Engineer: The target is phosphoribosylaminoimidazole-succinocarboxamide synthase from Bacillus subtilis.

Target sequence: MNIVKNELLYEGKAKKIYKTDDENTLYVVYKDSATAFNGEKKAEISGKGRLNNEISSLIFKHLHAKGINNHFIERISETEQLIKKVTIVPLEVVVRNVVAGSMSKRLGIPEGTELEQPIIEFYYKDDALGDPLITEDHIWLLKAATPEQVETIKSITTIVNEELQSIFDDCHVRLIDFKLEFGLDAEGQVLLADEISPDTCRLWDKETNEKLDKDLFRRNLGSLTDAYEEIFNRLGGIHHV

Starting minibinder sequence: SAEFERQLEAFRAQIRAMTPERRKNLAGELIFLLEQTGPRGDLTPAEREMTVRRVDLLMELQPIDEAAAAQ

This is the structural model for those sequences.
């Protein structure tokens, strides 16, 4: 592999993204930092970047082996990976398998309620608007994606949900809900982007309902990185193939 | 409210009993919760206010922890 990390393109809250000497390949460096209030509050969470990079790499590699196209190319190190360059579709696509969080409050349904079938929710990615929940007709109105692209997104999302539930169930983990993002490649084809990690999922221990994600200390669970490490350890058996 | 302030004072006592390392990590974890917006940010206004106040308490101890580590 002859990929050279070149100039910084973008620095977000969780990741730095760099150009490479291949115009269709980007170099991603995961960060340990957390910031709030436009940078007024900053801290480092040791190990967070590694765990998110390693877990997302594992999951995307598995999804690739199952024929689900995504932007992941290769894990380079504990905190680094290569991805395909895409134009991000300005949507967050959320799948709900169990009622939790904002869904419980918004609909008045008790947290922990199992859903007979998964619910797919769309949020418009716009910081000024606060990433509002939108309907499929709003996607068309906003020109965020075409109706054909939305159908492709829903199809991929359904398959990804089935695969993730299988992976986590095999590890005795309940997949409560999660977020996906999508992009368009140079040919305009929809593919899975961003990451799938404990930052983007709500995960509970299947037997005890202990939180194994970023929710854990709001509910008196242990440290964030201990929970993320536990998830990584449970996933280790999936990747020996 | 009085309940809010009691919870905050209990938290103050808890963090004084923690190691400097745990306090640093906890501050980062609470800031991470505040970072979440849209569908991933589901703190209620009251939870958000409590979280902000808890971060502020942790930040008050940060200079003391840094001074102790420097000796």
């Amino acid at each position: 592999m002859n990929i050279v990390k070149n100039e910084l393109l973008y620095e977000g809250k969780a990741k730095k993204i760099y150009k490479t000497d291949d115009e269709n390949t980007l170099y991603v460096v995961y960060k340990d930092s957390a910031t709030a209030f436009n940078g007024e509050k900053k801290a480092e969470i040791s190990g967070k970047g590694r765990l998110n990079n390693e877990i997302s790499s594992l999951i995307f590699k598995h999804l690739h082996a199952k024929g689900i196209n995504n932007h992941f190319i290769e894990r380079i190190s504990e905190t680094e990976q290569l991805i395909k360059k895409v134009t991000i579709v300005p949507l967050e696509v959320v799948v709900r398998n169990v009622v939790a969080g904002s869904m419980s409050k918004r609909l008045g349904i008790p947290e922990g309620t199992e859903l007979e079938q998964p619910i797919i929710e769309f949020y418009y990615k716009d910081d000024a608007l606060g990433d509002p929940l939108i309907t499929e007709d709003h996607i068309w109105l906003l020109k965020a994606a075409t109706p054909e692209q939305v159908e492709t997104i829903k199809s991929i999302t359904t398959i990804v949900n089935e695969e993730l539930q299988s992976i986590f169930d095999d590890c005795h983990v309940r997949l409560i809900d999660f977020k996906l993002e999508f992009g368009l490649d140079a040919e305009g084809q929809v593919l899975l982007a961003d990451e799938i990690s404990p930052d983007t999922c709500r995960l509970w221990d299947k037997e005890t309902n202990e939180k194994l994600d970023k929710d854990l200390f709001r509910r008196n669970l242990g440290s964030l990185t201990d929970a993320y490490e536990e998830i990584f350890n449970r996933l280790g058996g999936i990747h020996h193939v | 409210s009085a309940e809010f302030e009691r919870q905050l004072e209990a938290f103050r006592a808890q963090i004084r009993a923690m190691t400097p390392e745990r306090r640093k990590n906890l501050a980062g974890e609470l800031i991470f919760l505040l970072e979440q917006t849209g569908p991933r940010g589901d703190l209620t206004p009251a939870e958000r206010e409590m979280t902000v106040r808890r971060v502020d308490l942790l930040m008050e101890l940060q200079p003391i922890d840094e001074a102790a580590a420097a000796q």

Analyst: Every structure and binding effect here is a computer prediction, not a measurement.

Engineer: The first design is V52->I, in binder helix 3, where valine rests against target F37. Is predicted binding improved over the starting template?

Analyst: No, it is on a par, so the template stays. Isoleucine meets the same F37 ring, and its extra carbon seems to add little.

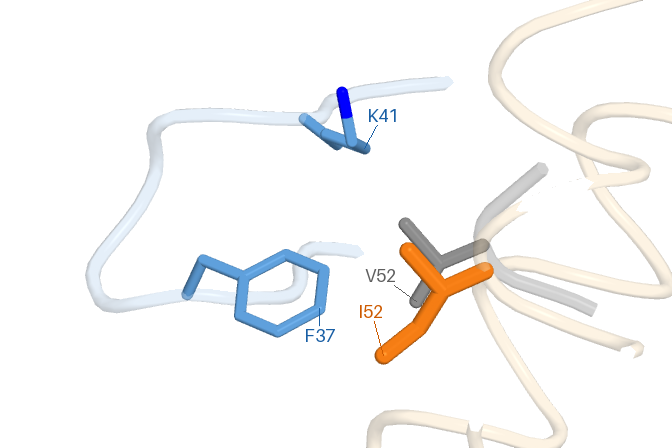
V52->I is shown with the old side chain in gray, the new one in orange, and target F37 and K41 in blue. The close-ups each come from a single predicted structure, whose polar contacts are dashed; the text counts only contacts that most of the models share.

Engineer: Next is G28->V + E35->D + T37->R. Binder G28 grazes target A34, A43 and I45, while binder T37 has no steady partner. E35 contacts target K13 and hydrogen-bonds to the backbone of target T35. Does this design gain or lose affinity?

Analyst: It loses a great deal of predicted affinity and is dropped. No reliable bound arrangement emerges. Valine may crowd a tight spot, or the shorter aspartate may miss the backbone, but no single mutation can be blamed.

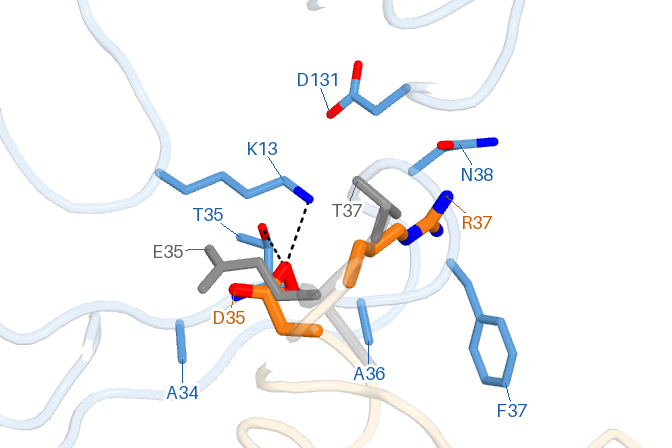
E35->D and T37->R are shown near target K13, T35 and F37.

Engineer: N25, in binder helix 2, only brushes target E44 and S46. Does N25->K make the binder stickier?

Analyst: No, it is predicted to be less sticky, so asparagine stays. Lysine hydrogen-bonds to target S223 and T225, while binder I31 loses target K42 and binder D42 loses target G101. The new bonds may not repay those losses.

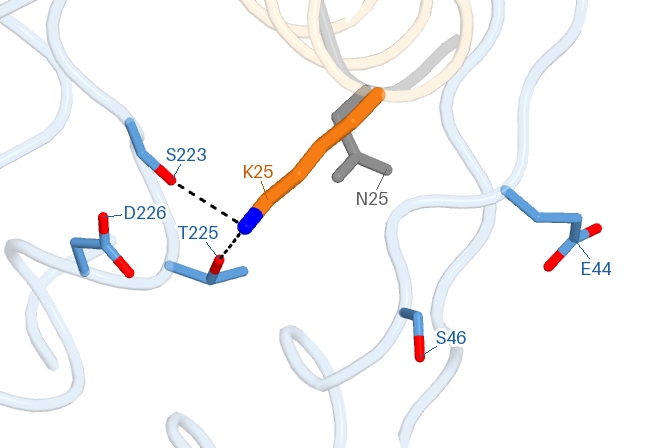
N25->K is shown with target E44, S46, S223 and T225.

Engineer: Binder E29 lies against target S223 and L224 and hydrogen-bonds to the L224 backbone. M59 hardly reaches target K42. Does E29->Y + M59->D outperform the template?

Analyst: No, it slightly underperforms in the prediction and is set aside. Tyrosine bonds to the backbone of target D213 instead, and D59 forms a salt bridge with target K41. The binder shifts, and its I31 loses target K41 and K42, which may offset the new contacts.

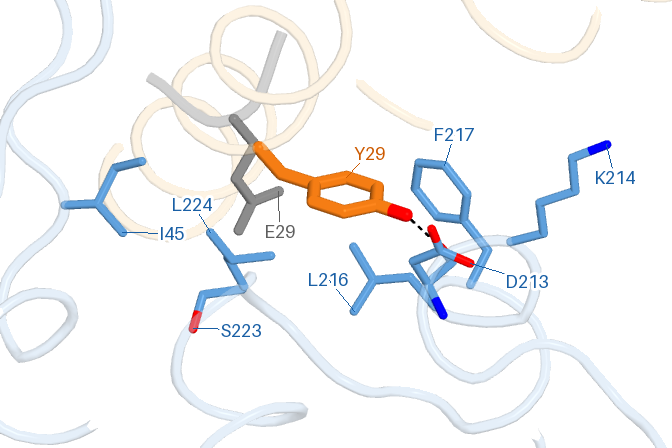
E29->Y is shown with target D213, L216 and L224.

Engineer: Binder loop residue T44 skims target K105. Tell me what T44->D does to affinity.

Analyst: It leaves predicted affinity about unchanged and is not kept. Aspartate also only skims K105, probably too loosely for the opposite charges to help.

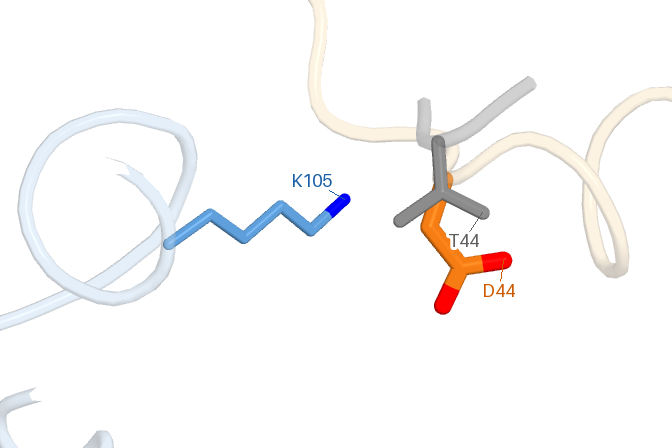
T44->D is shown beside target K105.

Engineer: Binder F32 sits among target I45, K48, D199, K214 and L224. L43 and T44 lightly touch target R218 and K105, respectively. Does F32->L + L43->Y + T44->Y improve binding?

Analyst: No, predicted binding declines, and the template stands. Leucine keeps most of the ring's partners but loses D199. Y43 hydrogen-bonds to target D177, and Y44 to target K214. The binder moves, and E35 loses its bond to target T35. The bulky tyrosines may displace it, or leucine may fill the site less well.

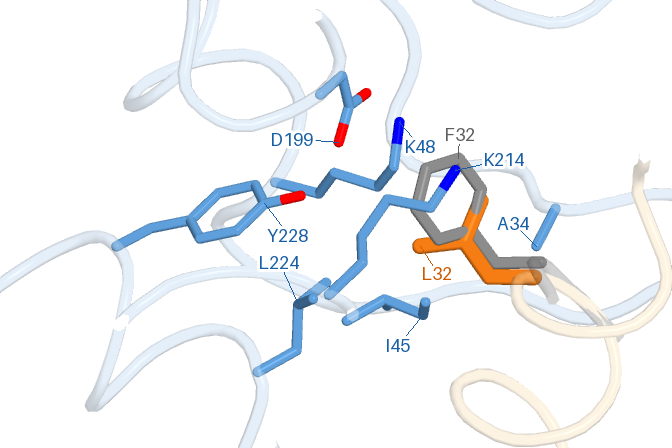
F32->L is shown among target I45, K48, D199, K214 and L224.

Engineer: Binder loop residue R40 forms a salt bridge with target D177 and bonds to the backbone of target C201, close to the target's positive R202 and K214. Does R40->M gain or lose affinity?

Analyst: It gains predicted affinity and becomes the template. Methionine nestles against target K179, T200, C201 and K214. A neutral chain probably avoids charge repulsion while fitting against the lysines' hydrocarbon stems, and that apparently outweighs the salt bridge.

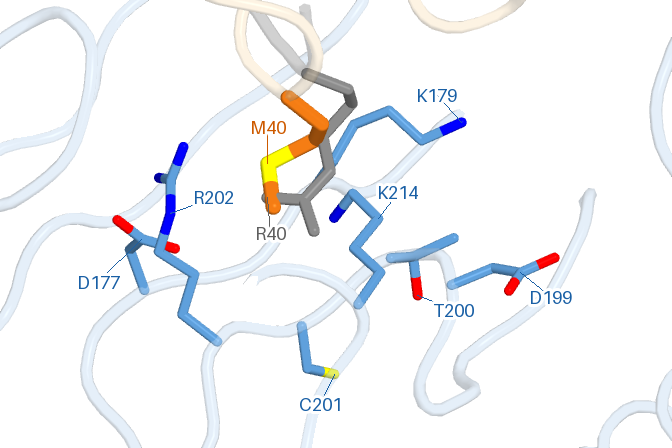
R40->M is shown with target D177, K179, C201, R202 and K214.

Engineer: Now N25->Q + L30->Q + I31->L, all in binder helix 2. N25 brushes target E44 and S46, L30 leans on target F217, and I31 contacts target A34, T35, K41 and K42. Is this stickier?

Analyst: Yes, it is predicted to be stickier, and all three enter the template. Q25 reaches target I45 and hydrogen-bonds to the S46 backbone, L31 trades target T35 for A43, and Q30 only grazes F217. Glutamine's extra reach at 25 may help, though this design cannot apportion the credit.

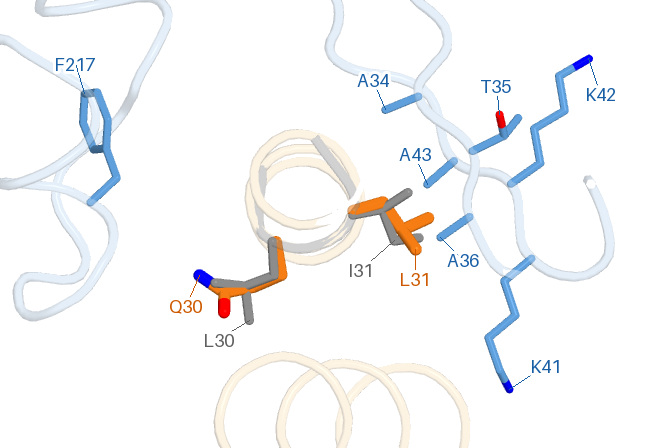
I31->L and L30->Q are shown with target A34, K41, A43 and F217.

Engineer: Q25->N + L31->I reverses two of those, replacing the glutamine on target I45 and S46 and the leucine on target A34 and K41 to A43. Does it outperform the template?

Analyst: No, the prediction is that it probably underperforms, so Q25 and L31 stay. Asparagine loses the S46 bond, and isoleucine returns from A43 to T35. This suggests that at least one of Q25 and L31 contributes to the earlier gain.

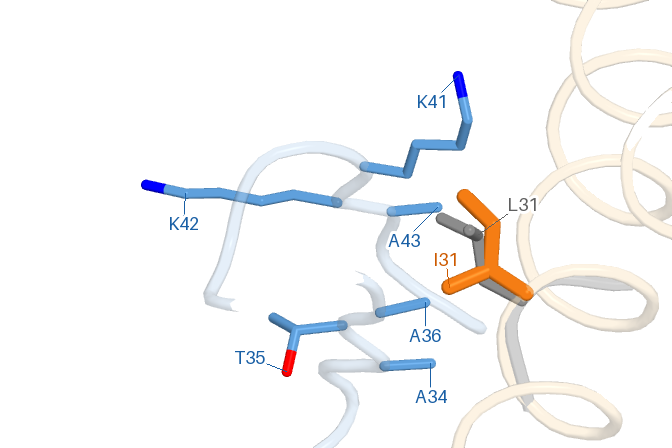
L31->I is shown with target A34, T35, K41 and A43.

Engineer: F11, in binder helix 1, rests on target L221. What does F11->K do to affinity?

Analyst: Computed affinity is about unchanged, so the template remains. Lysine still touches L221 and hydrogen-bonds to the backbone of target R219, while binder D56 loses its salt bridge to target K41. These changes may roughly cancel.

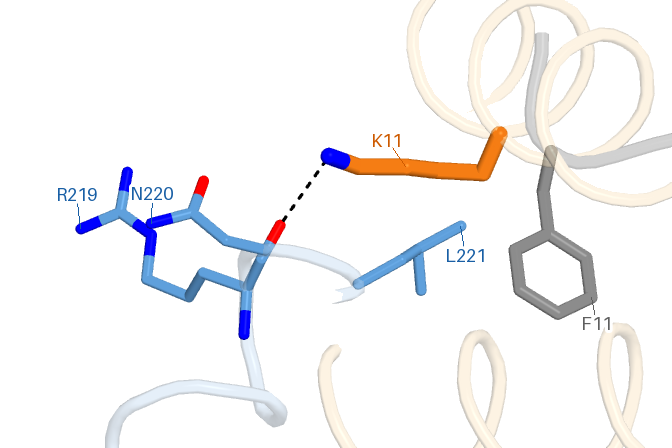
F11->K is shown with target R219, N220 and L221.

Engineer: Binder P39 contacts target E92, V94 and Y123, and E47 forms salt bridges with target R218 and R219. Does P39->D + E47->Q improve binding?

Analyst: No, predicted binding is on a par, and neither is kept. D39 pairs with target R96 and R202 and hydrogen-bonds to target S102, but sits near the target's negative D177. Q47 gives up both salt bridges. It looks like an even exchange.

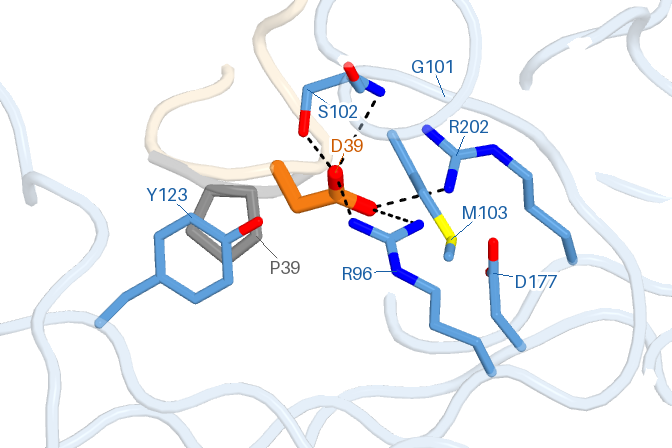
P39->D is shown with target R96, S102, D177 and R202.

Engineer: Consider L31->I + M40->F + M59->E. L31 touches target A34 and K41 to A43. M40 contacts target K179 and T200, with its backbone bonded to target K214, and M59 grazes target K41 and K42. Is affinity gained or lost?

Analyst: Neither, by the prediction, so the template holds. I31 contacts target A34, T35 and K41, and E59 forms a salt bridge with K41. F40 spreads across target D177, F178, T200 to R202 and K214. An aromatic ring seems to fit there, though the other mutations could mask a gain or a cost.

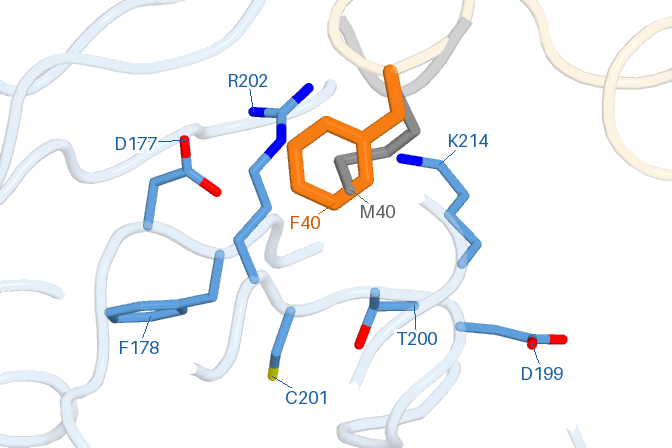
M40->F is shown with target D177, F178, R202 and K214.

Engineer: Binder E29 now lies against target I45 and L224, still bonded to the L224 backbone. Does E29->F make the binder stickier?

Analyst: No, it is predicted to be far less sticky and is discarded. There is no dependable bound structure to inspect. Phenylalanine's side chain cannot make that hydrogen bond, which may be the cause. Tyrosine, alongside M59->D, finds another backbone partner and fares only slightly worse than its template, so bulk alone seems an unlikely explanation.

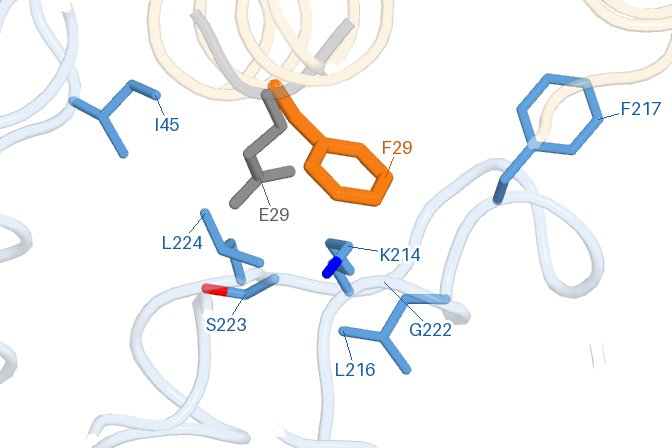
E29->F is shown with target I45, S223 and L224.

Engineer: A27, in binder helix 2, scarcely reaches target A43. Does A27->L outperform the template?

Analyst: Yes, it slightly outperforms in the prediction and is carried forward. Leucine settles against A43, probably covering a little more nonpolar surface, and the other contacts are unchanged.

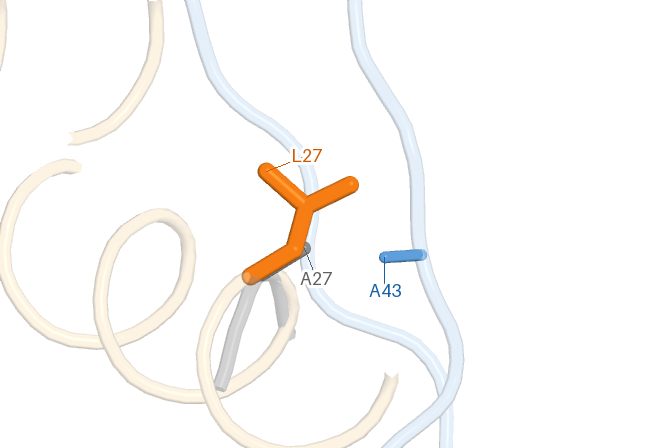
A27->L is shown beside target A43.

Engineer: In this template, binder F11 has no steady contact, and R54 in helix 3 just brushes target N220. What does F11->K + R54->L do to affinity?

Analyst: It raises predicted affinity, and both join the template. K11 again bonds to the backbone of target R219 and touches target L221, which binder I15 also meets. L54 only grazes L221. Since F11->K alone is neutral on an earlier template, R54->L or the combination may be responsible, but the contacts do not show how.

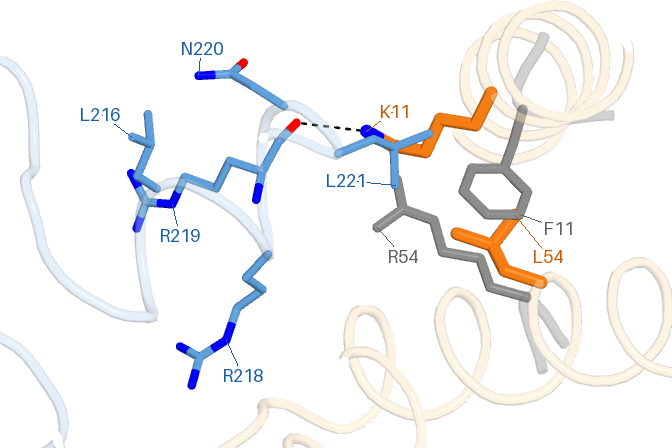
F11->K and R54->L are shown with target R219, N220 and L221.

Engineer: Binder F32 remains among target I45, K48, D199, K214 and L224. Does F32->W improve binding?

Analyst: No, predicted binding is on a par, so phenylalanine stays. Tryptophan meets the same residues, suggesting that the site accepts a larger ring without rewarding it.

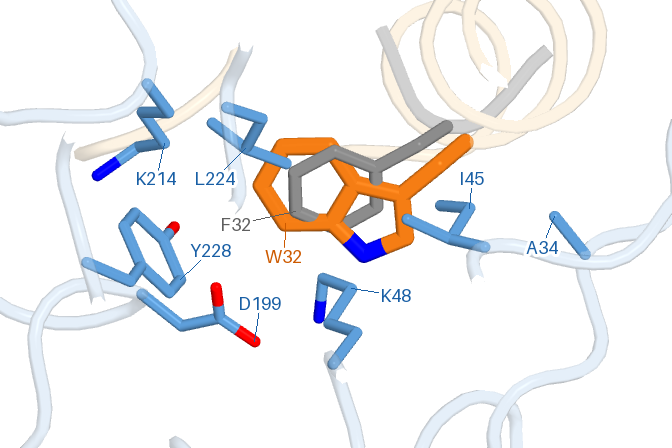
F32->W is shown among target I45, K48, D199, K214 and L224.

Engineer: Which design is best overall?

Analyst: The one carrying F11->K + N25->Q + A27->L + L30->Q + I31->L + R40->M + R54->L. It is predicted to bind far better than the start, with moderate confidence in its modelled interface.

Final sequence: SAEFERQLEAKRAQIRAMTPERRKQLLGEQLFLLEQTGPMGDLTPAEREMTVRLVDLLMELQPIDEAAAAQ

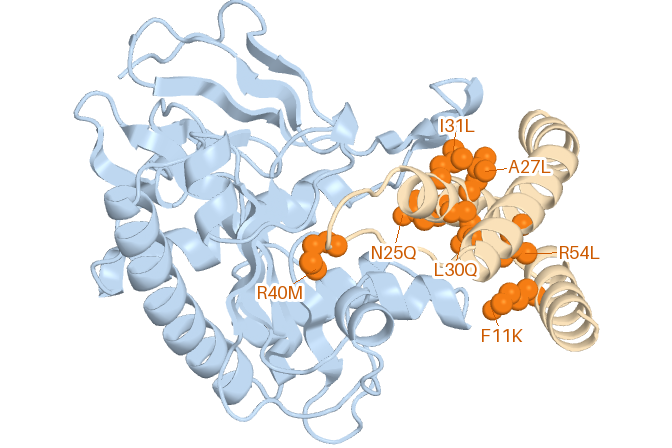
The final complex is shown with the target in pale blue, the binder in pale orange and the side chains that differ from the start as orange spheres.

Engineer: What does this target want from a binder?

Analyst: The predictions favor an interface built on binder helix 2. That means an aromatic ring at 32 among target I45, K214 and L224, and a hydrogen-bonding glutamate at 29 for the L224 backbone. They favor Q25 and L31 together, reaching target S46 and A43, and modestly favor leucine at 27. Binder E35 beside target K13 seems worth keeping, though it is never changed alone.

At binder loop position 40, they favor a neutral, hydrophobic side chain over arginine beside target R202 and K214. Near target L221, they favor binder K11 paired with L54.

They argue against phenylalanine at 29, lysine at 25, and the combinations G28->V + E35->D + T37->R and F32->L + L43->Y + T44->Y. Extra hydrogen bonds and salt bridges do not reliably raise predicted affinity, especially when existing contacts are given up in exchange.